Engineer: What is the most distinctive residue at this site on the bacterial transcriptional regulator MraZ?

Analyst: A phenylalanine on a helix near the target's C-terminus, which all three helices of our 66-residue starting minibinder touch. Every structure here is computed, as is every judgment that a change raises, lowers or preserves binding; nothing is measured.

Engineer: The target sequence is MGYSGQLTYTIDNDNRLLIPAKLRNHLFVDGEKGRVTITRGFDRNIIIFNQSQWKAFEESLYKYPRKGDYRKIINWFIGSSETVDVDSQGRIKIPEFLLKEFEIKKHVVITKDKNALLLWDPDIYAEYVKTVRKDFEKIVDEMEMDF

The starting binder is MSLLELVRKLSPKKKKEFRKIFKPAFREFLKEQENKGIKPDSELGQQSYMAFEDEMIEVLEEIEKQ

Here is the predicted structure of the unmutated complex.
């Protein structure tokens, strides 16, 4: 019990996504104003941060050790980021290059990660959930063979 | 971080404690999905798997506090 009724939403022809009030309340729980930062997610998705979460995340990236590919990590998240207002109707404009990179066209799945929102192509999300299902089997198997 | 990765980081004692909860909970979850006719690839099935993972992460976090 406790399942959401709607997972899939629609992006309009101007690359705008209406964020329903319930999801906006999740995003702005601490008196945040209607600004968000949109960037590449940790998986094959787009992440939408409120401003306080973005500040903390950005600070953590600059503390990343300057070994290996730190520039790639900065470019992945900060170089692709865009900060936008939520308009009076509750819509945000999603950068076109992010939609193309993650193969999001008309339909989008929205999920939660703490106070952030994640945007997925529906087929890519389905594959991600299949990975989660396989992980549950691995948890069972590894507990029986953990020596 | 996924549930799998979190479990792998648990001490052996806490892994055993979590297993006692997870395995029967997962069996009951699967029975409930089947009884309700919820297909795993459906939107409702996808939501339910992710909700179950979130619930088990909360259980894991409670175990770590102990």

Verdict on R19K+Q46K in the binder?

Analyst: Detrimental, by prediction. Lys19 keeps Arg19's contact with the target's Met143 and adds a backbone hydrogen bond to Glu142. Lys46, like Gln46, lies against the target's Tyr125, Ala126 and Val129. A charge may suit that nonpolar patch poorly, but the contacts show no obvious loss. The starting design remains the current lead.

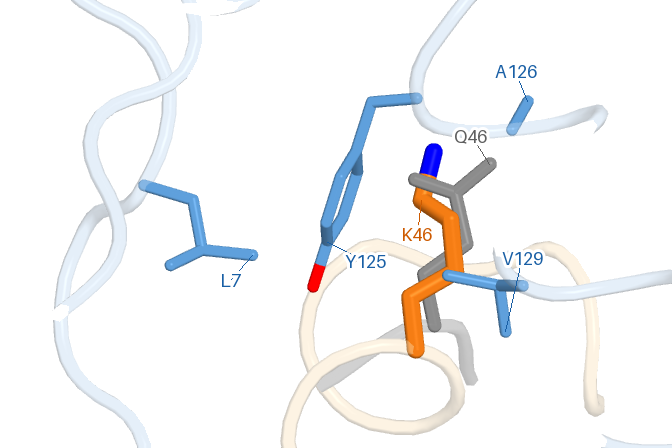
Q46K beside the target's Tyr125, Ala126 and Val129, with the old side chain gray, the new one orange and target residues blue. The close-ups each come from a single predicted structure, whose polar contacts are dashed; the text counts only contacts that most of the models share.

Engineer: Would R19L+F22L+Q47K strengthen how the binder grips the target?

Analyst: No, the predicted grip is far weaker, and the variant cannot be placed reliably. Phe22 covers the target's central phenylalanine, Phe136, plus Ile139, Val140 and Met143, while Arg19 touches Met143 and Gln47 touches Leu7. With no dependable new contacts to compare, I cannot single out a cause.

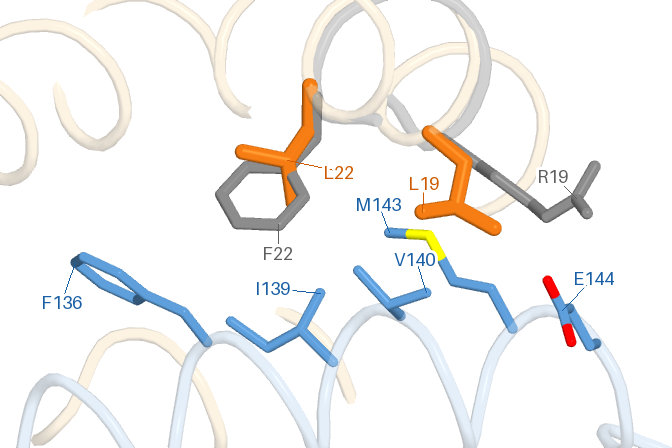
F22L and R19L, laid onto the earlier design's pose, near the target's Phe136, Ile139, Val140 and Met143.

Engineer: Is Q46M+E53N a help, a hindrance, or neither?

Analyst: A predicted help, so this becomes the current lead. Met46 keeps Gln46's contacts with the target's Tyr125, Ala126 and Val129, and Asn53 keeps Glu53's with Val132 and Phe136. A greasier side chain at 46 and a neutral one at 53 plausibly suit these nonpolar surfaces, though I cannot divide the credit. The binder's Glu43 does lose a hydrogen bond to the backbone of the target's Thr8.

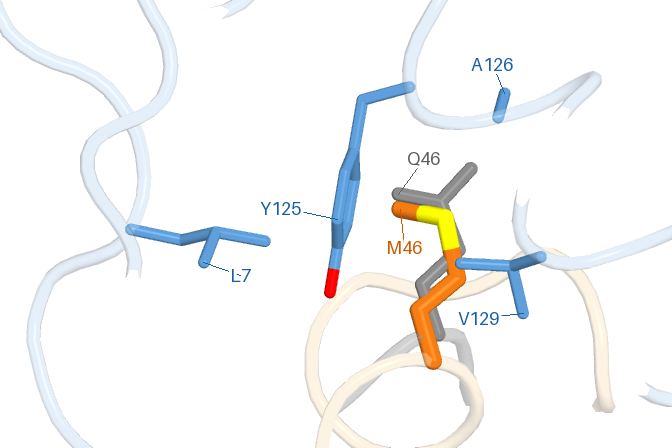
Q46M against the target's Tyr125, Ala126 and Val129.

Engineer: Verdict on R19K+Q47E?

Analyst: Neutral in the prediction, so neither is kept. In the current lead, Arg19 forms a salt bridge with the target's Asp146; Lys19 loses it but holds Met143 and touches Glu144. Glu47 trades Gln47's backbone hydrogen bond to the target's Gly5 for contact with Tyr3, staying on Leu7. Gains and losses may cancel.

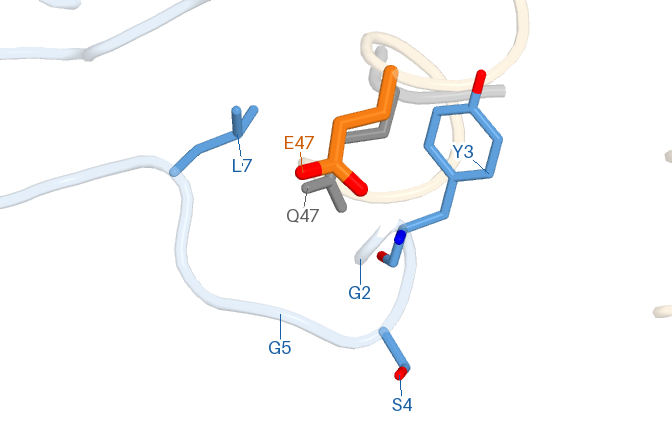
Q47E near the target's Tyr3, Gly5 and Leu7.

Engineer: Would R8K+E43Y+Y49Q strengthen the grip?

Analyst: No, predicted binding falls sharply, with no trustworthy placement. Three separate regions change at once: Arg8's salt bridge to the target's Glu142, Glu43's hold on Leu7 and Thr8, and Tyr49's packing on Arg133 and Phe136. Disturbing them all may be too much.

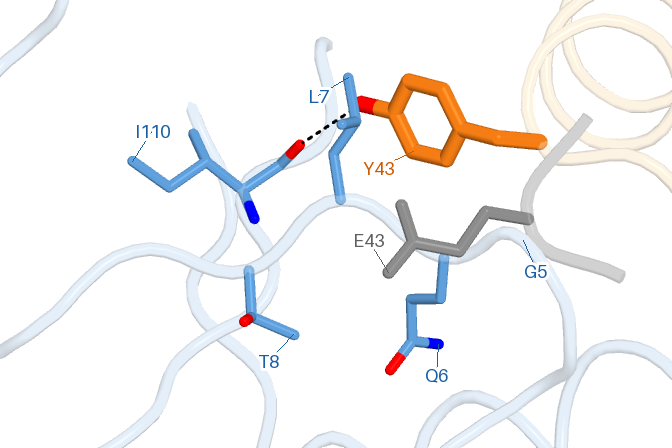
E43Y near the target's Gln6, Leu7 and Thr8.

Engineer: Does F22A+K23G help, hinder, or neither?

Analyst: Neither, really, as modelled, and the current lead stays. Phe22's packing on the target's Phe136, Ile139 and Val140 disappears, as does Lys23's salt bridge to Glu144; both replacements merely graze Met145. The binder's Tyr49 and Asn53 also leave Phe136. New contacts may compensate, including Lys15 with the target's Met143 and Tyr49 with Val132, but they don't fully explain the tolerance.

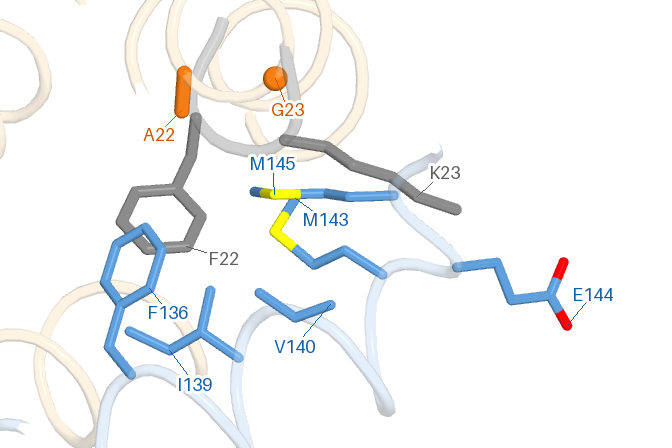
F22A and K23G facing the target's Phe136, Ile139, Val140, Glu144 and Met145.

Engineer: Verdict on K16R+F26Y+E43D?

Analyst: Computed as neutral, so it is set aside. Position 16 has no lasting target contact either way. Tyr26 retains Phe26's contact with the target's Phe136, adds Glu137 and Val140, and hydrogen-bonds to Glu137, as its new hydroxyl allows. The shorter Asp43 stays on the target's Leu7 but loses the bond to Thr8, perhaps offsetting that gain.

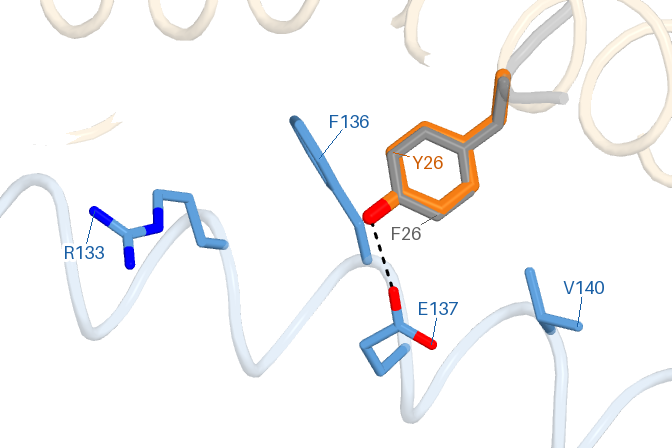
F26Y beside the target's Phe136, Glu137 and Val140.

Engineer: Would F22R+F26L tighten the grip?

Analyst: No, it is predicted to loosen greatly, and no convincing complex emerges. Both original rings rest on the target's Phe136. Since alanine at 22 is tolerated in another variant, losing that ring alone seems an insufficient explanation. A charge beside nonpolar residues, or the loss of both rings, could be responsible.

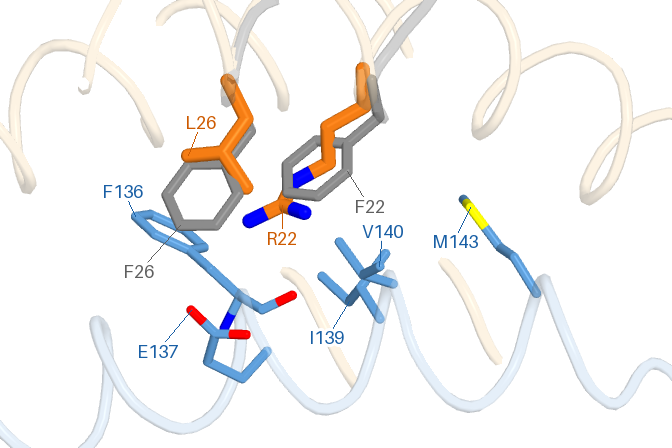
F22R and F26L, laid onto the earlier design's pose, near the target's Phe136, Ile139 and Val140.

Engineer: Could you give me your verdict on L4F+R19L+E43S: help, hindrance, or neither?

Analyst: A hindrance, the prediction says. Phe4 keeps Leu4's contacts with the target's Asp135, Lys138 and Ile139, and adds Glu142. Leu19 still touches the target's Met143 but loses the hydrogen bond there and the Asp146 salt bridge. Ser43 leaves the target's Leu7 and Thr8 for Gln6. The lost polar contacts probably outweigh the extra packing.

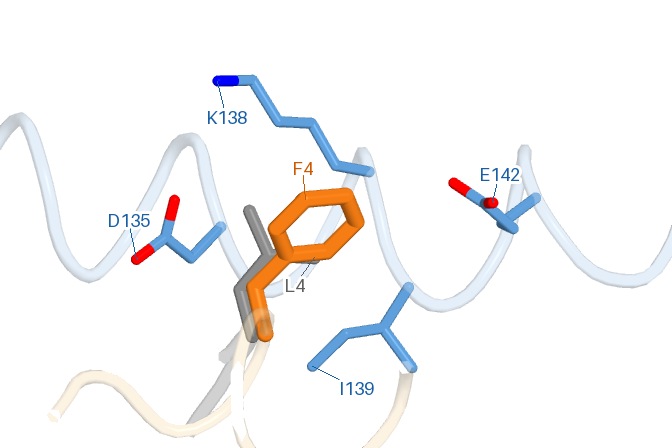
L4F against the target's Asp135, Lys138, Ile139 and Glu142.

Engineer: Verdict on R8G+Y49Q?

Analyst: Predicted to be detrimental. Gly8 gives up the salt bridge to the target's Glu142, and glycine tends to destabilize helices. Gln49 keeps Tyr49's contacts with the target's Arg133 and Phe136, adding hydrogen bonds to Arg133 and the Val129 backbone. Those apparently cannot cover the losses, which extend to the binder's Pro40, Glu43 and Gln47.

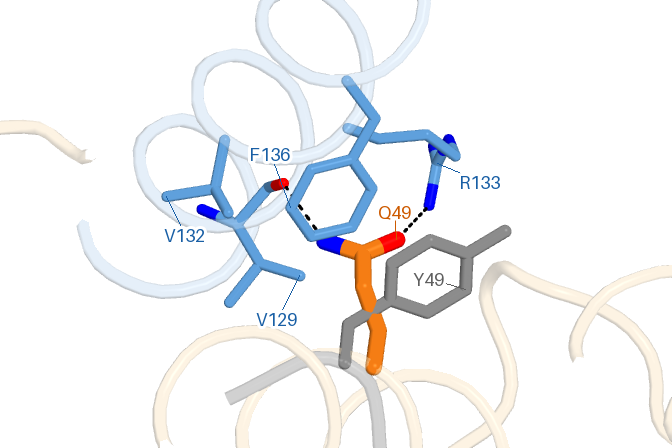
Y49Q near the target's Val129, Arg133 and Phe136.

Engineer: Would R8N+R19N+E43I strengthen binding?

Analyst: No, the modelled grip weakens. Asn8 only brushes the target's Glu142, and Asn19 touches Met143 without the hydrogen bond or the Asp146 salt bridge. Ile43 loses the target's Leu7 and Thr8. Short, neutral side chains probably serve this acidic stretch less well than the two arginines, though position 43 may share the blame.

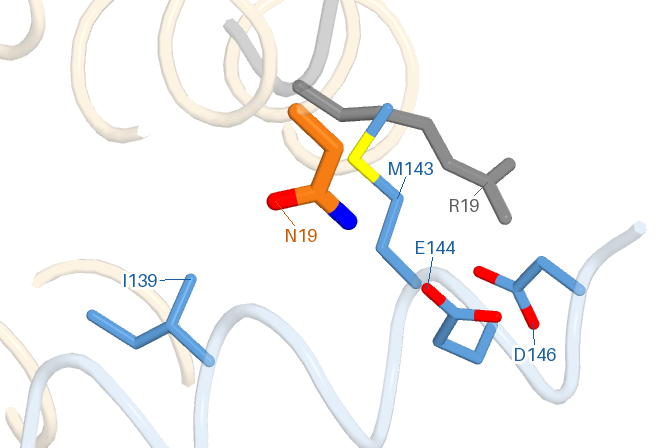
R19N near the target's Met143, Glu144 and Asp146.

Engineer: And V7P+K23R+F52T: a help, a hindrance, or neither?

Analyst: A large predicted hindrance, leaving the binder's position uncertain. Val7 hardly reaches the target's Ile139, but proline there could break the binder's first helix. Thr52 removes a ring from the target's Phe136, while Arg23 preserves the charge that pairs with Glu144. I suspect the first two, without being able to separate them.

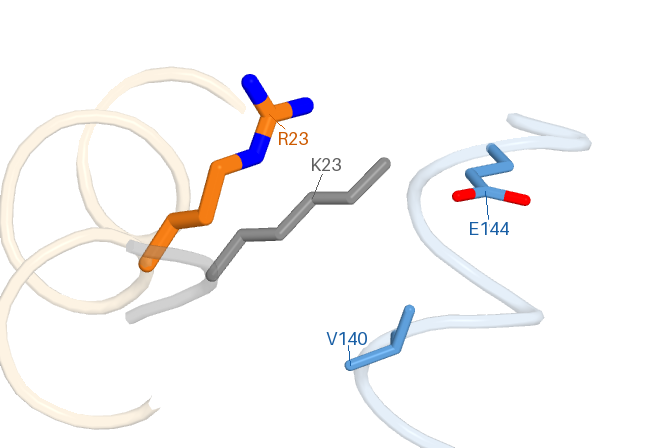
K23R, laid onto the earlier design's pose, near the target's Val140 and Glu144.

Engineer: Verdict on F26Y+E43D+Q47E?

Analyst: Beneficial, by prediction, and it becomes the current lead. Tyr26 again adds the hydrogen bond to the target's Glu137. Asp43 moves from the target's Leu7 and Thr8 to Tyr3, Ser4 and Gly5, hydrogen-bonding to Ser4's side chain and the backbone of Ser4 and Gly5. Glu47 leaves the target's Gly5 and Leu7 to hydrogen-bond with Tyr3, and the binder's Met46 swaps Tyr125 for Tyr3. Each replacement appears earlier in a neutral variant, so the gain seems to need the combination, perhaps both acids settling on the target's N-terminal loop together.

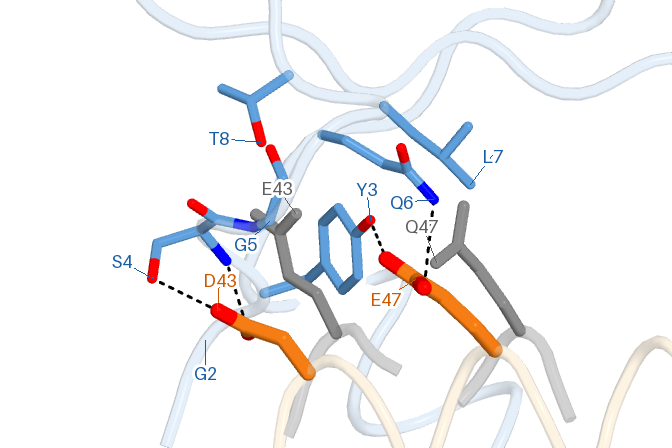
E43D and Q47E beside the target's Tyr3, Ser4 and Gly5.

Engineer: Would L4M+K20M strengthen the grip?

Analyst: No, it is expected to weaken it. Met4 touches the same target residues as Leu4, namely Asp135, Lys138 and Ile139, and Met20 loses only Lys20's faint contact with Met143. Those local changes explain little. Farther away, the binder's Asp43 loses the target's Tyr3 and its bonds to Ser4, which may matter more than the packing Leu44, Met46 and Glu47 gain.

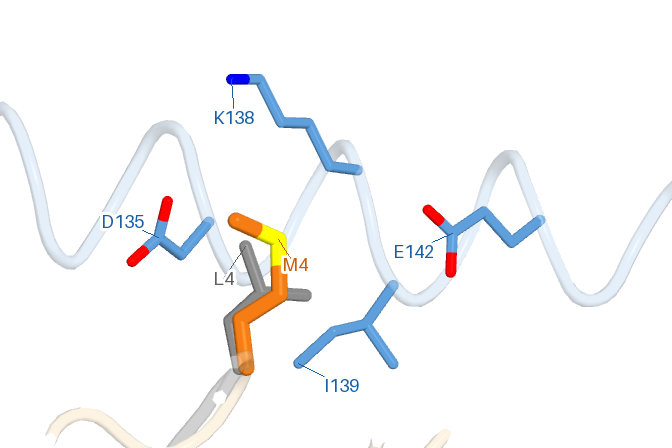
L4M against the target's Asp135, Lys138 and Ile139.

Engineer: Does R27H+D43N+N53Y help, hinder, or neither?

Analyst: It hinders badly, as computed. Position 27 makes no consistent contact before or after, and Tyr53 sits on the target's Val132 and Phe136 as Asn53 does. Asn43 loses all of Asp43's hydrogen bonds and just skims the target's Tyr3 and Leu7. That is the likeliest cause, since a carboxylate accepts hydrogen bonds from backbone NH groups better than an amide does.

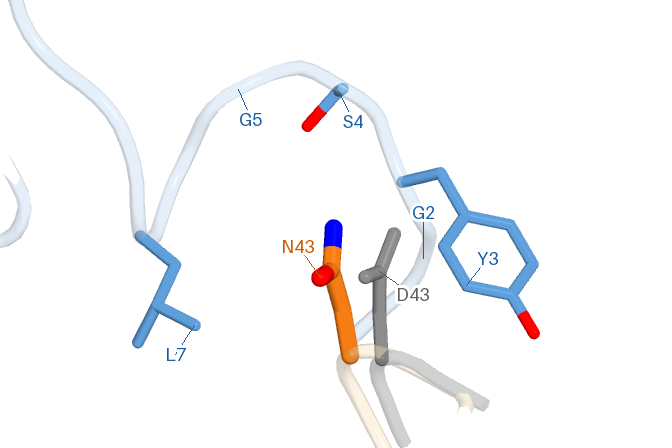
D43N near the target's Tyr3, Ser4, Gly5 and Leu7.

Engineer: Verdict on L4I+P40A+N53Y?

Analyst: Neutral, in the prediction, so the current lead stands. All three keep their target partners: Ile4 has Asp135, Lys138 and Ile139, Ala40 has Arg133, and Tyr53 has Val132 and Phe136. Tolerance of Tyr53 here adds to the suspicion that Asn43 causes the previous variant's drop.

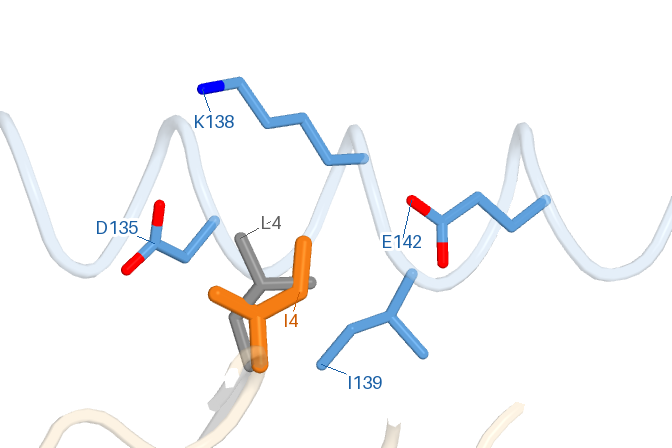
L4I against the target's Asp135, Lys138 and Ile139.

Engineer: Which design is best overall?

Analyst: The one carrying F26Y+E43D+Q46M+Q47E+E53N, predicted to bind far better than the start, with a confidently modelled interface. Its sequence is MSLLELVRKLSPKKKKEFRKIFKPAYREFLKEQENKGIKPDSDLGMESYMAFNDEMIEVLEEIEKQ

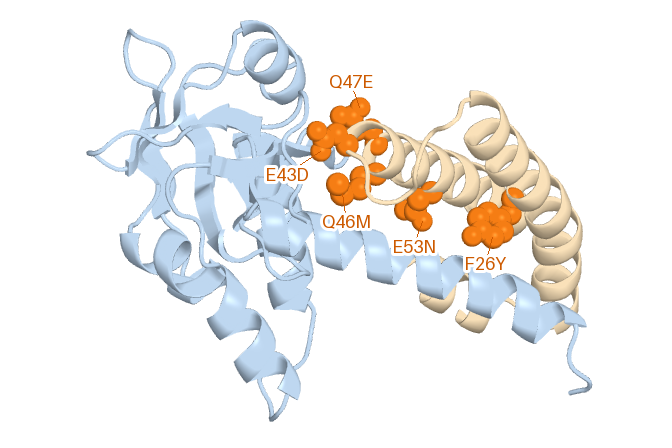
The whole final complex, with the target pale blue, the binder pale orange and the side chains that differ from the start as orange spheres.

Engineer: What does this target want from a binder?

Analyst: The predictions favor nonpolar cover for the target's Phe136, supplied by the binder's Leu3, Phe22, Tyr26, Tyr49 and Phe52, although Phe22 can be spared in one setting. Leu4 reaches the target's Ile139, and Met46 and Met50 cover Val129. Position 53 does well uncharged, and 40 tolerates alanine.

Around that core, they favor arginines at binder positions 8 and 19 facing the target's acidic stretch near Glu142, Tyr26 bonding to Glu137, and Asp43 with Glu47 holding the loop from Tyr3 to Gly5. The binder's Asp41 also pairs with the target's Arg133.

They argue against removing the charges at 8, 19 or 43, putting a positive charge at 22 or 46, losing the rings at 22 and 26 together, and placing proline within the first helix. Because these replacements all come in groups, each preference remains an inference.